Designing a minibinder against a Bacillaceae DUF1934 domain-containing protein

The target is a DUF1934 domain-containing protein from Bacillaceae.

Target sequence: MTEEKSNAAKEVMVRLKTKIEHEDDVENIELVTFGTLHHMPNATYVRYIEHVENNGKINTTVKYDGNEMIIIRSGAVKMKQLFKIGSVTEGSYDSIHGTLDLSTHTNALSHTVNKETNEEEFKVSYHLFLQDENVGHYHLTLTVKEEKK

Starting binder sequence: QREREREADERFISEAFEAIESGRRRLSRSELARLFRLLLRDGSEAAGRAALLASREQSPEERERFYREDLESEDPELREFARLYLAARARR

Predicted complex (target, then binder):
């Protein structure tokens, strides 16, 4: 039991909140789903599935190693975005509509664990650039809560 | 009306990518901002509750198979995850 708890995937409820600020507009997007949380030797992983129209699926993996965060989406959409404080990182978004190159300037990146509830929170704040244009200030908050019973 | 808005958003997305690929029309900053917001919103707005229910009903075997398929992913980060996951599983 103890060793399995140390290495076992945890089934979790996943809440992703995205706040987008562009000029005078503010938009909030929220996704609630279920997935798994994995504490590996070198990184923590959160994995979940998004269902989109026409029965498509997007498998999402969030990796955080204490310094950098990577979000990878695969399936109906292919997307990879690296977050590294103080760096401009290059990424991509591919869909049936076409391909979009992303540039990300990360302002803040954090991971916290509530010691009383064991809920984990991953936060990133960044500016997104498409075709060299700043298209907004993005704030992601990913919260995972262990699903039991 | 929601169907009409969704169809308009899909047409905008398609036309935006056509413009990007062809180079015939340059998208404004506002158009690019709208494009990515719509791409992010698509899954959460239209399928959020359905996705929640479907995720709860996915069998453990299906989740396991999904993780194993990452061994052949084009993305090295997903391959690394799969390798670490399977190695941990082998230790029992």
């Amino acid at each position: 039991m103890t060793e399995e708890k140390s290495n076992a995937a945890k089934e979790v409820m996943v809440r992703l909140k995205t706040k987008i600020e562009h000029e005078d507009d503010v938009e909030n997007i929220e996704l609630v789903t279920f997935g798994t949380l994995h504490h590996m030797p070198n990184a923590t992983y959160v994995r979940y599935i998004e269902h989109v129209e026409n029965n498509g699926k997007i498998n999402t993996t969030v990796k955080y190693d204490g310094n950098e965060m990577i979000i990878i989406r695969s399936g109906a959409v292919k997307m990879k975005q690296l977050f590294k404080i103080g760096s401009v990182t290059e990424g991509s978004y591919d869909s049936i509509h076409g391909t979009l190159d992303l540039s990300t300037h990360t302002n803040a990146l954090s991971h916290t664990v509530n010691k009383e509830t064991n809920e984990e929170e991953f936060k990133v704040s960044y500016h997104l650039f498409l075709q060299d244009e700043n298209v907004g200030h993005y704030h992601l908050t990913l919260t995972v809560k262990e699903e039991k019973k | 009306q929601r169907e009409r808005e969704r169809e308009a958003d899909e047409r905008f997305i398609s036309e935006a990518f056509e413009a990007i690929e062809s180079g015939r029309r340059r998208l404004s900053r506002s158009e690019l901002a709208r494009l990515f917001r719509l791409l992010l919103r698509d899954g959460s707005e239209a399928a959020g509750r359905a996705a929640l229910l479907a995720s709860r009903e996915q069998s453990p075997e299906e989740r396991e198979r999904f993780y194993r398929e990452d061994l052949e992913s084009e993305d090295p980060e997903l391959r690394e995850f799969a390798r670490l996951y399977l190695a941990a599983r082998a230790r029992r």

All structures and effects here are computed, not measured, and come from comparing predicted interfaces.

The first variant edits the starting binder, our template, with L32→K + L52→E + L84→F. L32, in helix 2, rests against target L130, Q131 and E133, loop residue L52 lies on target T33 and F34, and L84, in helix 4, grazes target M40. Predicted binding is weaker, and the model cannot place the binder reliably. Putting charges on two hydrophobic contacts may be responsible, but the edits cannot be separated.

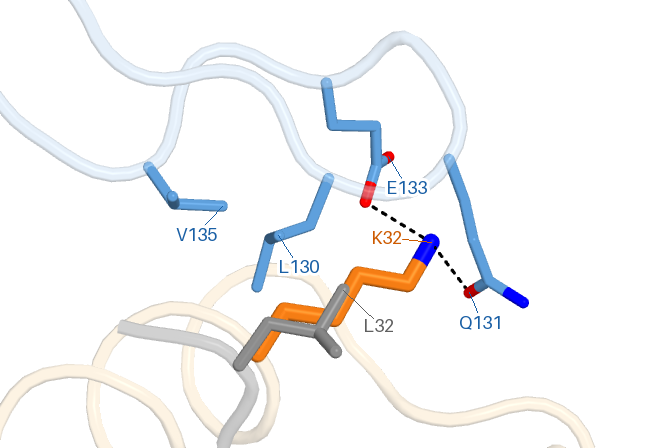
L32→K, with the old side chain in gray, the new one in orange, and target L130, Q131, E133 and V135 in blue. The close-ups each come from a single predicted structure, whose polar contacts are dashed; some don't hold up in repeat predictions, and the text doesn't count them.

F17→L changes a helix 1 residue whose ring lies along target H97, G98, T99 and L100. The edit is predicted to be damaging, and again no trustworthy complex emerges. Leucine is also hydrophobic, so this stretch probably needs the broad, flat surface of a ring.

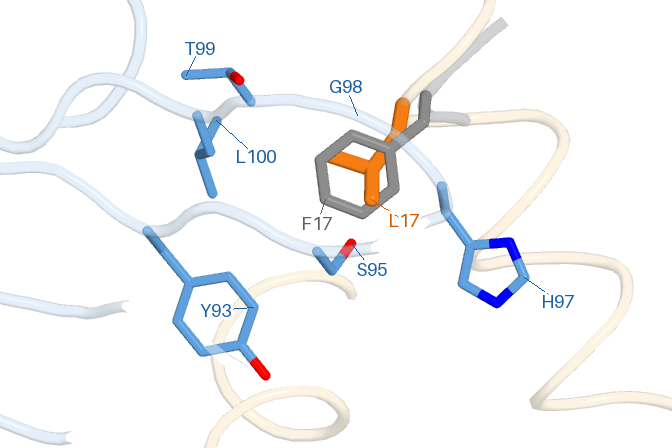
F17→L near target Y93, H97, G98, T99 and L100.

Next comes S44→G + E45→G + F81→Y. In the loop after helix 2, S44 skims target I29, E30 and L31, while E45 has no consistent partner. F81, in helix 4, sits against target H38, Y45 and R47. Predicted affinity increases, and this variant becomes the template. Y81 keeps the ring's contacts and adds a hydrogen bond to target H38, while binder L40 now reaches target I29. The glycines make only light contact but may let the loop settle more easily. No single edit can take the credit.

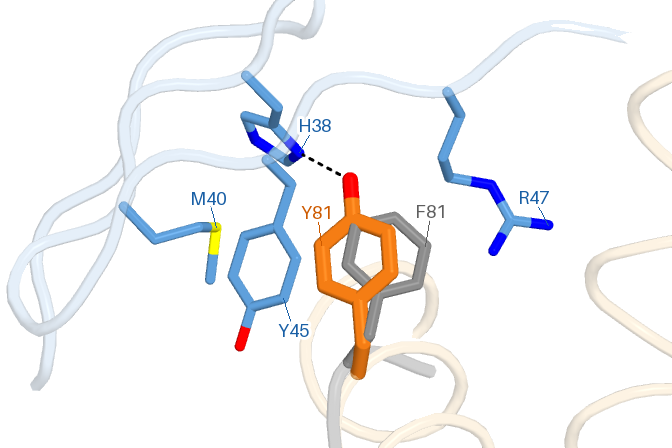
F81→Y near target H38, M40, Y45 and R47.

F36→L + L39→F + R41→L reworks helix 2. F36 nestles among target L102, L128 and Y138, L39 meets target Y93, and R41 lies on target I29 and forms a salt bridge with E27. The combination is predicted to diminish binding. L36 trades target L102 and Y138 for L130 and V135, and L41 touches target I20 and I29 but cannot pair with E27. These losses may outweigh what F39 adds, a backbone hydrogen bond to target Y93 and contact with S95.

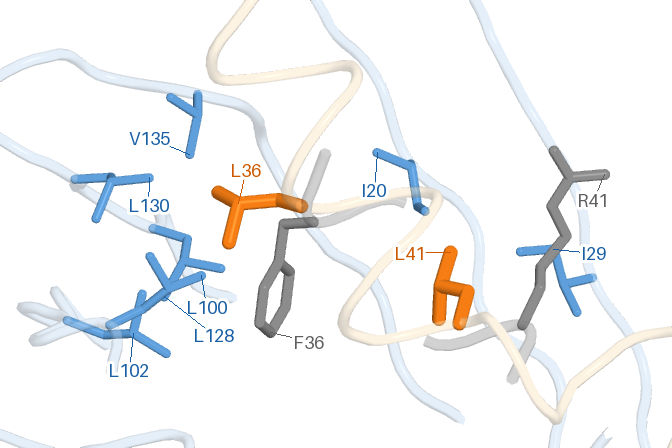
F36→L + R41→L near target I20, I29, L102, L128, L130 and V135.

Y85→T replaces a helix 4 ring that leans on target H38. This edit is predicted to be deleterious. T85 hardly reaches the histidine, and binder R41 and R63 lose contact with target I29 and T36, respectively. Threonine is probably too short here, and its β-branched shape also suits a helix poorly.

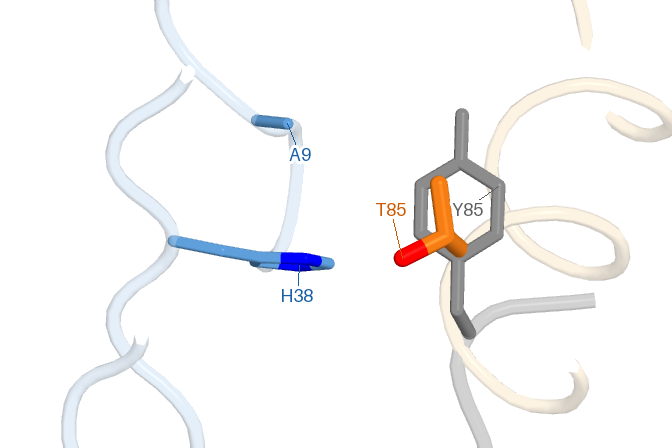
Y85→T near target A9 and H38.

L39→A trims the helix 2 side chain that meets target Y93. Predicted affinity decreases sharply. A39 still touches Y93, but binder L40 leaves target I29, and binder L52 and S55 both leave target T33. A lone methyl group likely fills too little space against the tyrosine, allowing a shift that spreads through the interface.

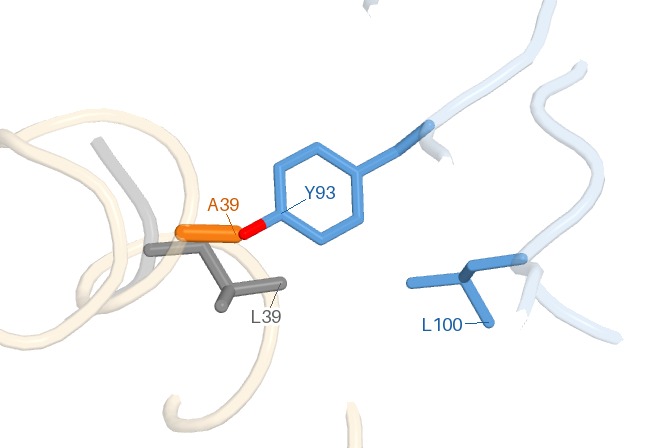
L39→A near target Y93 and L100.

G43→A + L52→D + D75→G alters three loop residues. G43 brushes target E50, V52, I58 and R73, and L52 covers target V32, T33 and F34. D75 lies against target I72 and forms a salt bridge with K80. Predicted binding is weaker. A43 behaves much like the glycine, but D52 and G75 lose their hold on the target. Binder E77 picks up target K80 at the expense of K63. The lost hydrophobic patch and ion pair are both plausible causes.

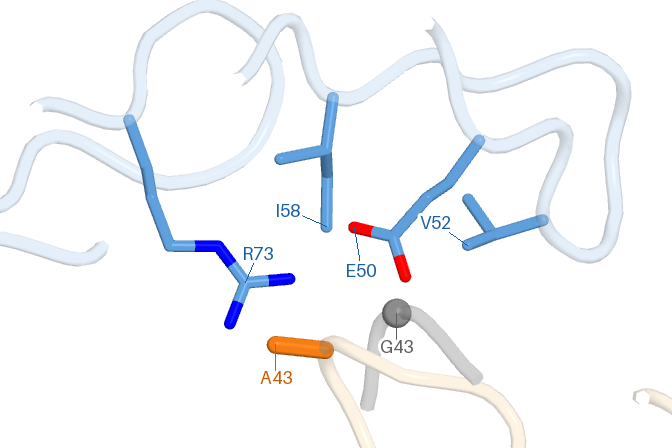
G43→A near target E50, V52, I58 and R73.

S30→E lengthens a helix 2 residue that only just reaches target H22 and E23. The edit is predicted to be neutral, and the template stays. E30 brings its negative charge near target E23 with no evident net penalty, perhaps because the site is open to water.

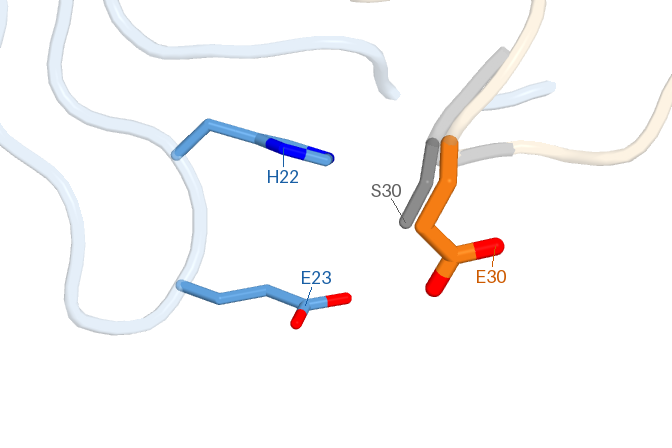
S30→E near target H22 and E23.

S30→D + R41→K + F66→N revisits the serine beside target H22 and the arginine paired with target E27. It also replaces F66, which sits in helix 3 against target I49 and N59. The set is predicted to be advantageous and becomes the template. D30 forms a hydrogen bond with target H22 despite the nearby E23, K41 keeps the salt bridge, and N66 only grazes target R47 and N59. The new hydrogen bond may help, as may removing a greasy ring from largely polar surroundings, but neither is tested alone.

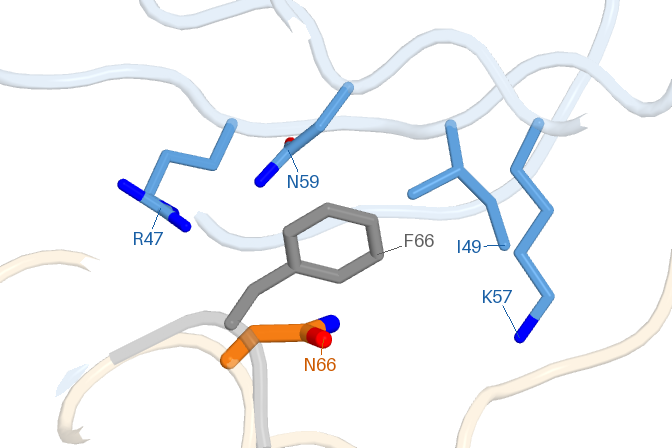
F66→N near target R47, I49, K57 and N59.

In L32→Y + R37→K + L78→G, the first edit enlarges the leucine on target L130, Q131 and E133. R37, also in helix 2, lies on target I20 and pairs with E27, while L78, in helix 4, contacts target T61 and I72. The variant is predicted to be severely damaging. Y32 and K37 keep their partners, whereas G78 no longer engages the target and nearby binder E77 leaves target I70. Glycine is the leading suspect, since it removes a hydrophobic contact and tends to destabilize helices.

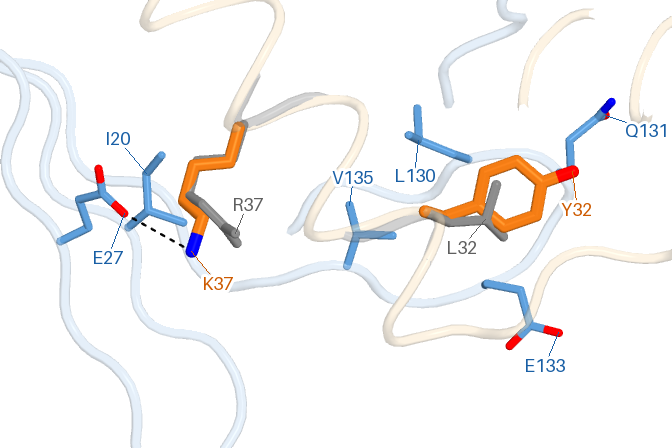
L32→Y + R37→K near target I20, E27, L130, Q131 and E133.

A46→Q + E57→K + Y67→N changes two loop residues that lack regular partners, along with Y67, which rests on target R47 from helix 3. The edits are predicted to be tolerated without gain, so none is kept. Q46 skims target V52 and E53, K57 meets target F34 and pairs with E147, and N67 forms a hydrogen bond with target R47. Attractive-looking new contacts need not add up to a better design.

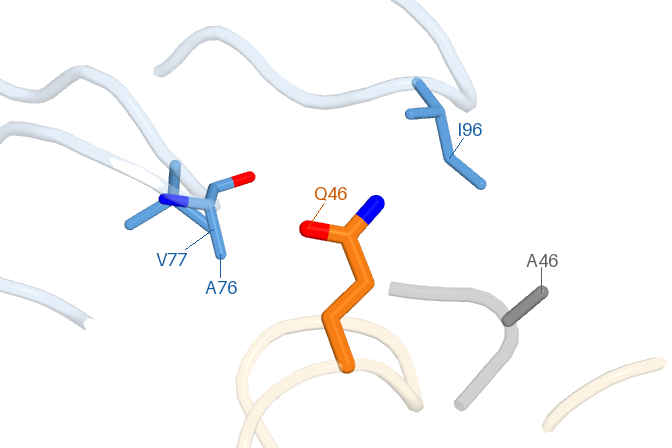
A46→Q, with the old binder laid onto the new pose, and target A76, V77 and I96.

F36→M + L39→V + A51→G returns to helix 2, where F36 now touches target Y93, L102, L128 and Y138, and L39 meets target Y93. Loop residue A51 has no lasting contact. Predicted affinity is essentially unchanged, and the template stays. M36 spreads over target L100, L102, L128, L130 and V135, V39 retains target Y93, and G51 brushes target H51. Flexible methionine seems able to stand in for the ring, and valine may supply bulk that alanine lacks.

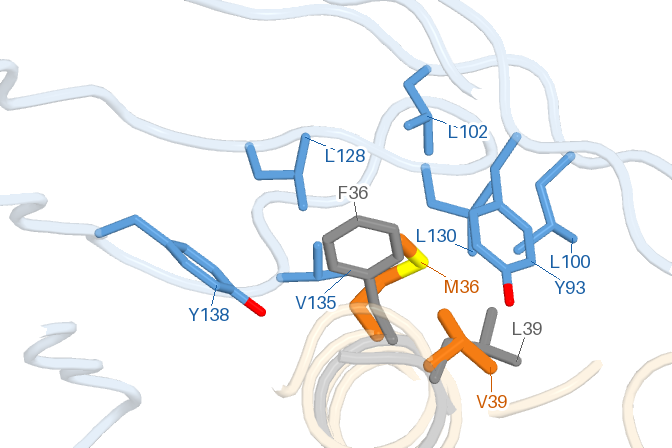
F36→M + L39→V near target Y93, L100, L102, L128, V135 and Y138.

L27→D + Y67→W + Y85→H involves a loop leucine that grazes target Q131, the tyrosine on target R47, and the tyrosine that now lightly touches target A9 and H38. Predicted binding is much weaker. D27 drops its faint contact, W67 stays on target R47, and H85 lies against target H38. The contacts do not explain so large a loss.

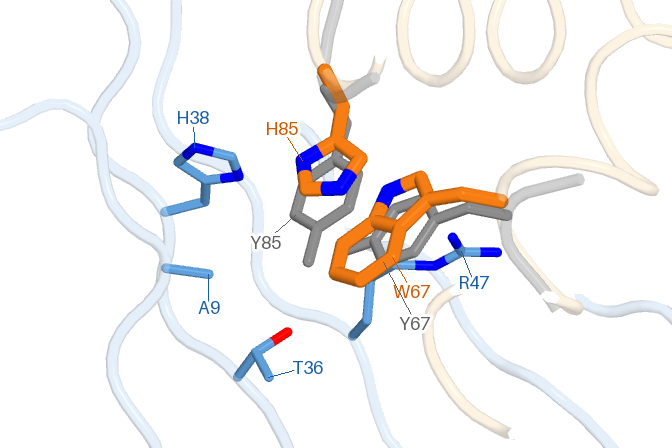
Y67→W + Y85→H near target A9, T36, H38 and R47.

N66→D puts a charge on the helix 3 residue that skims target R47 and N59. This edit is predicted to boost binding and joins the template. D66 forms a salt bridge with target K57 and a hydrogen bond with target N59. Since asparagine and aspartate are nearly the same shape, the gain most likely comes from placing a negative charge on this basic patch.

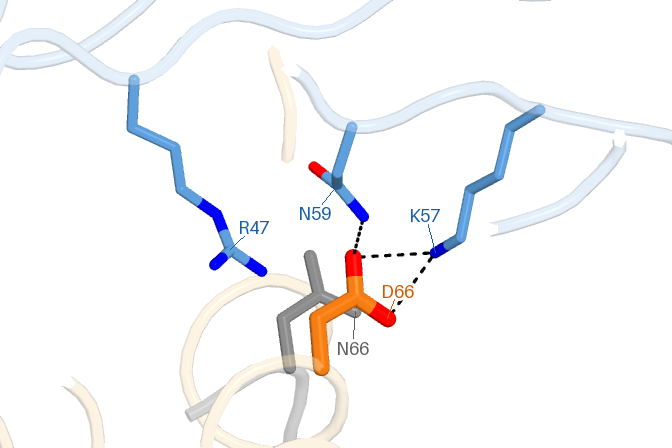
N66→D near target R47, K57 and N59.

E57→Q removes the charge from a loop residue that, in this template, lies on target F34 near the acidic E11 and E147. The change is predicted to be neutral and is not kept. Q57 forms hydrogen bonds with target E147 and the backbone of G35, yet these bring no net gain, perhaps because they merely replace bonds to water.

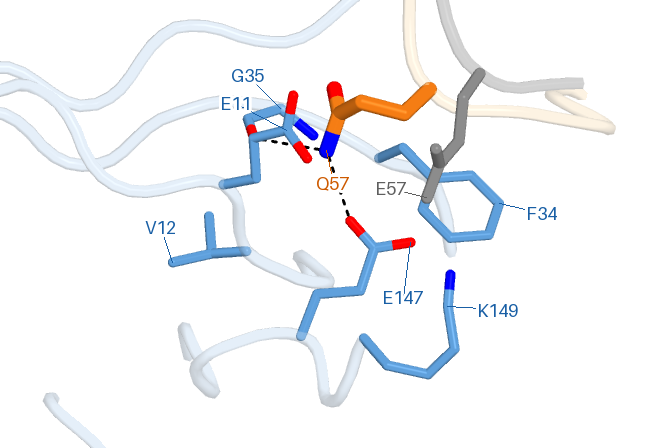
E57→Q near target E11, F34, G35 and E147.

Y81→M replaces the ring that contacts target H38 and Y45 and forms a hydrogen bond with H38. The edit is predicted to be tolerated, with no benefit, and tyrosine stays. M81 touches target Y45 and T61, and binder L84 also reaches Y45. The hydrogen bond therefore looks dispensable when other packing can compensate.

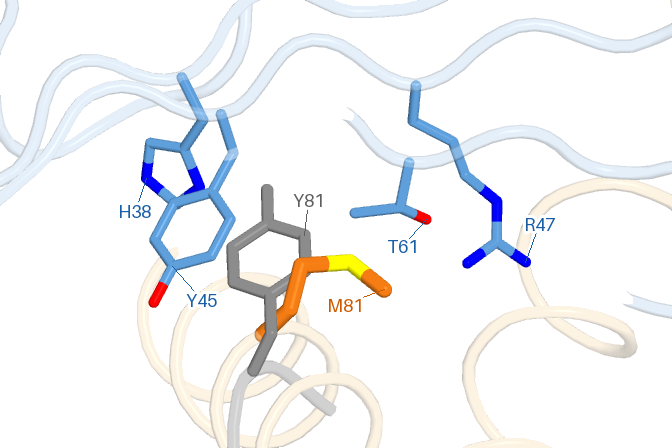
Y81→M near target H38, Y45, R47 and T61.

F36→L + G43→Y + A46→F shrinks the ring among target Y93, L102, L128 and Y138. It also enlarges G43, which brushes target I58 and R73, and A46, which has no regular partner. Predicted affinity decreases. Y43 finds target H97, F46 finds no stable contact, and L36 again touches target L128, L130 and V135. Both variants with L36 lose target L102, which phenylalanine and methionine reach. That suggests a poor fit, although leucine is never tested alone.

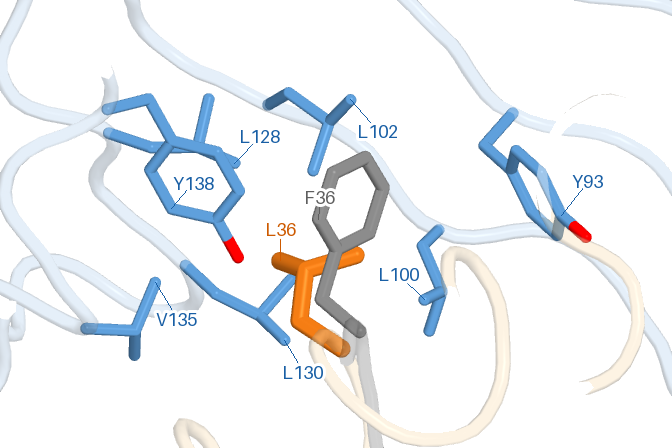
F36→L near target Y93, L102, L128, L130, V135 and Y138.

The best design carries S30→D + R41→K + S44→G + E45→G + F66→D + F81→Y. Its predicted binding is much stronger than that of the starting binder, and its interface is modelled with confidence.

Final binder sequence: QREREREADERFISEAFEAIESGRRRLSRDELARLFRLLLKDGGGAAGRAALLASREQSPEERERDYREDLESEDPELREYARLYLAARARR

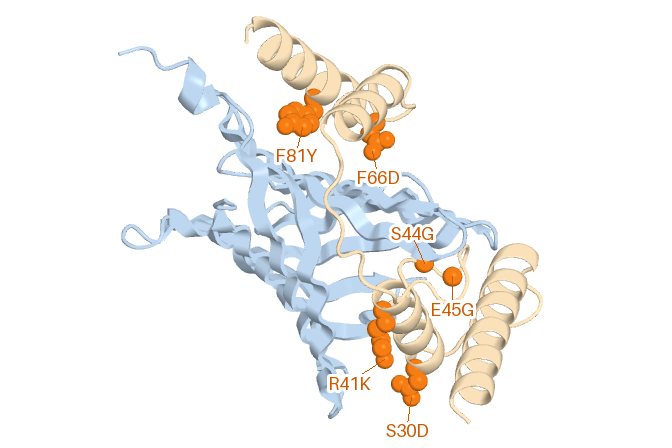
The final complex, with the target in pale blue, the binder in pale orange, and side chains that differ from the start as orange spheres.

Against this target, the predictions favor hydrophobic anchors on helices 1, 2 and 4. The clearest preferences are phenylalanine at binder position 17, along target H97 to L100, leucine or perhaps valine at 39, against target Y93, and tyrosine over threonine at 85, near target A9 and H38. Position 81 accepts tyrosine or methionine beside target Y45. Combined edits suggest keeping phenylalanine or methionine at 36, reaching target L102 and L128, and leucine at 32 and 78.

Around these anchors, the predictions favor matched charges, above all aspartate at binder position 66, facing target K57 and N59. The best design also keeps basic residues at 37 and 41 for target E27, and acidic ones at 70, 75 and 77 for target R47, K80 and K63, though none of these is tested alone. Positions 30 and 57 appear forgiving. The changes to avoid are shrinking the anchors at 17, 39 and 85 and, less certainly, placing leucine at 36, glycine at 78 or an acid at 52.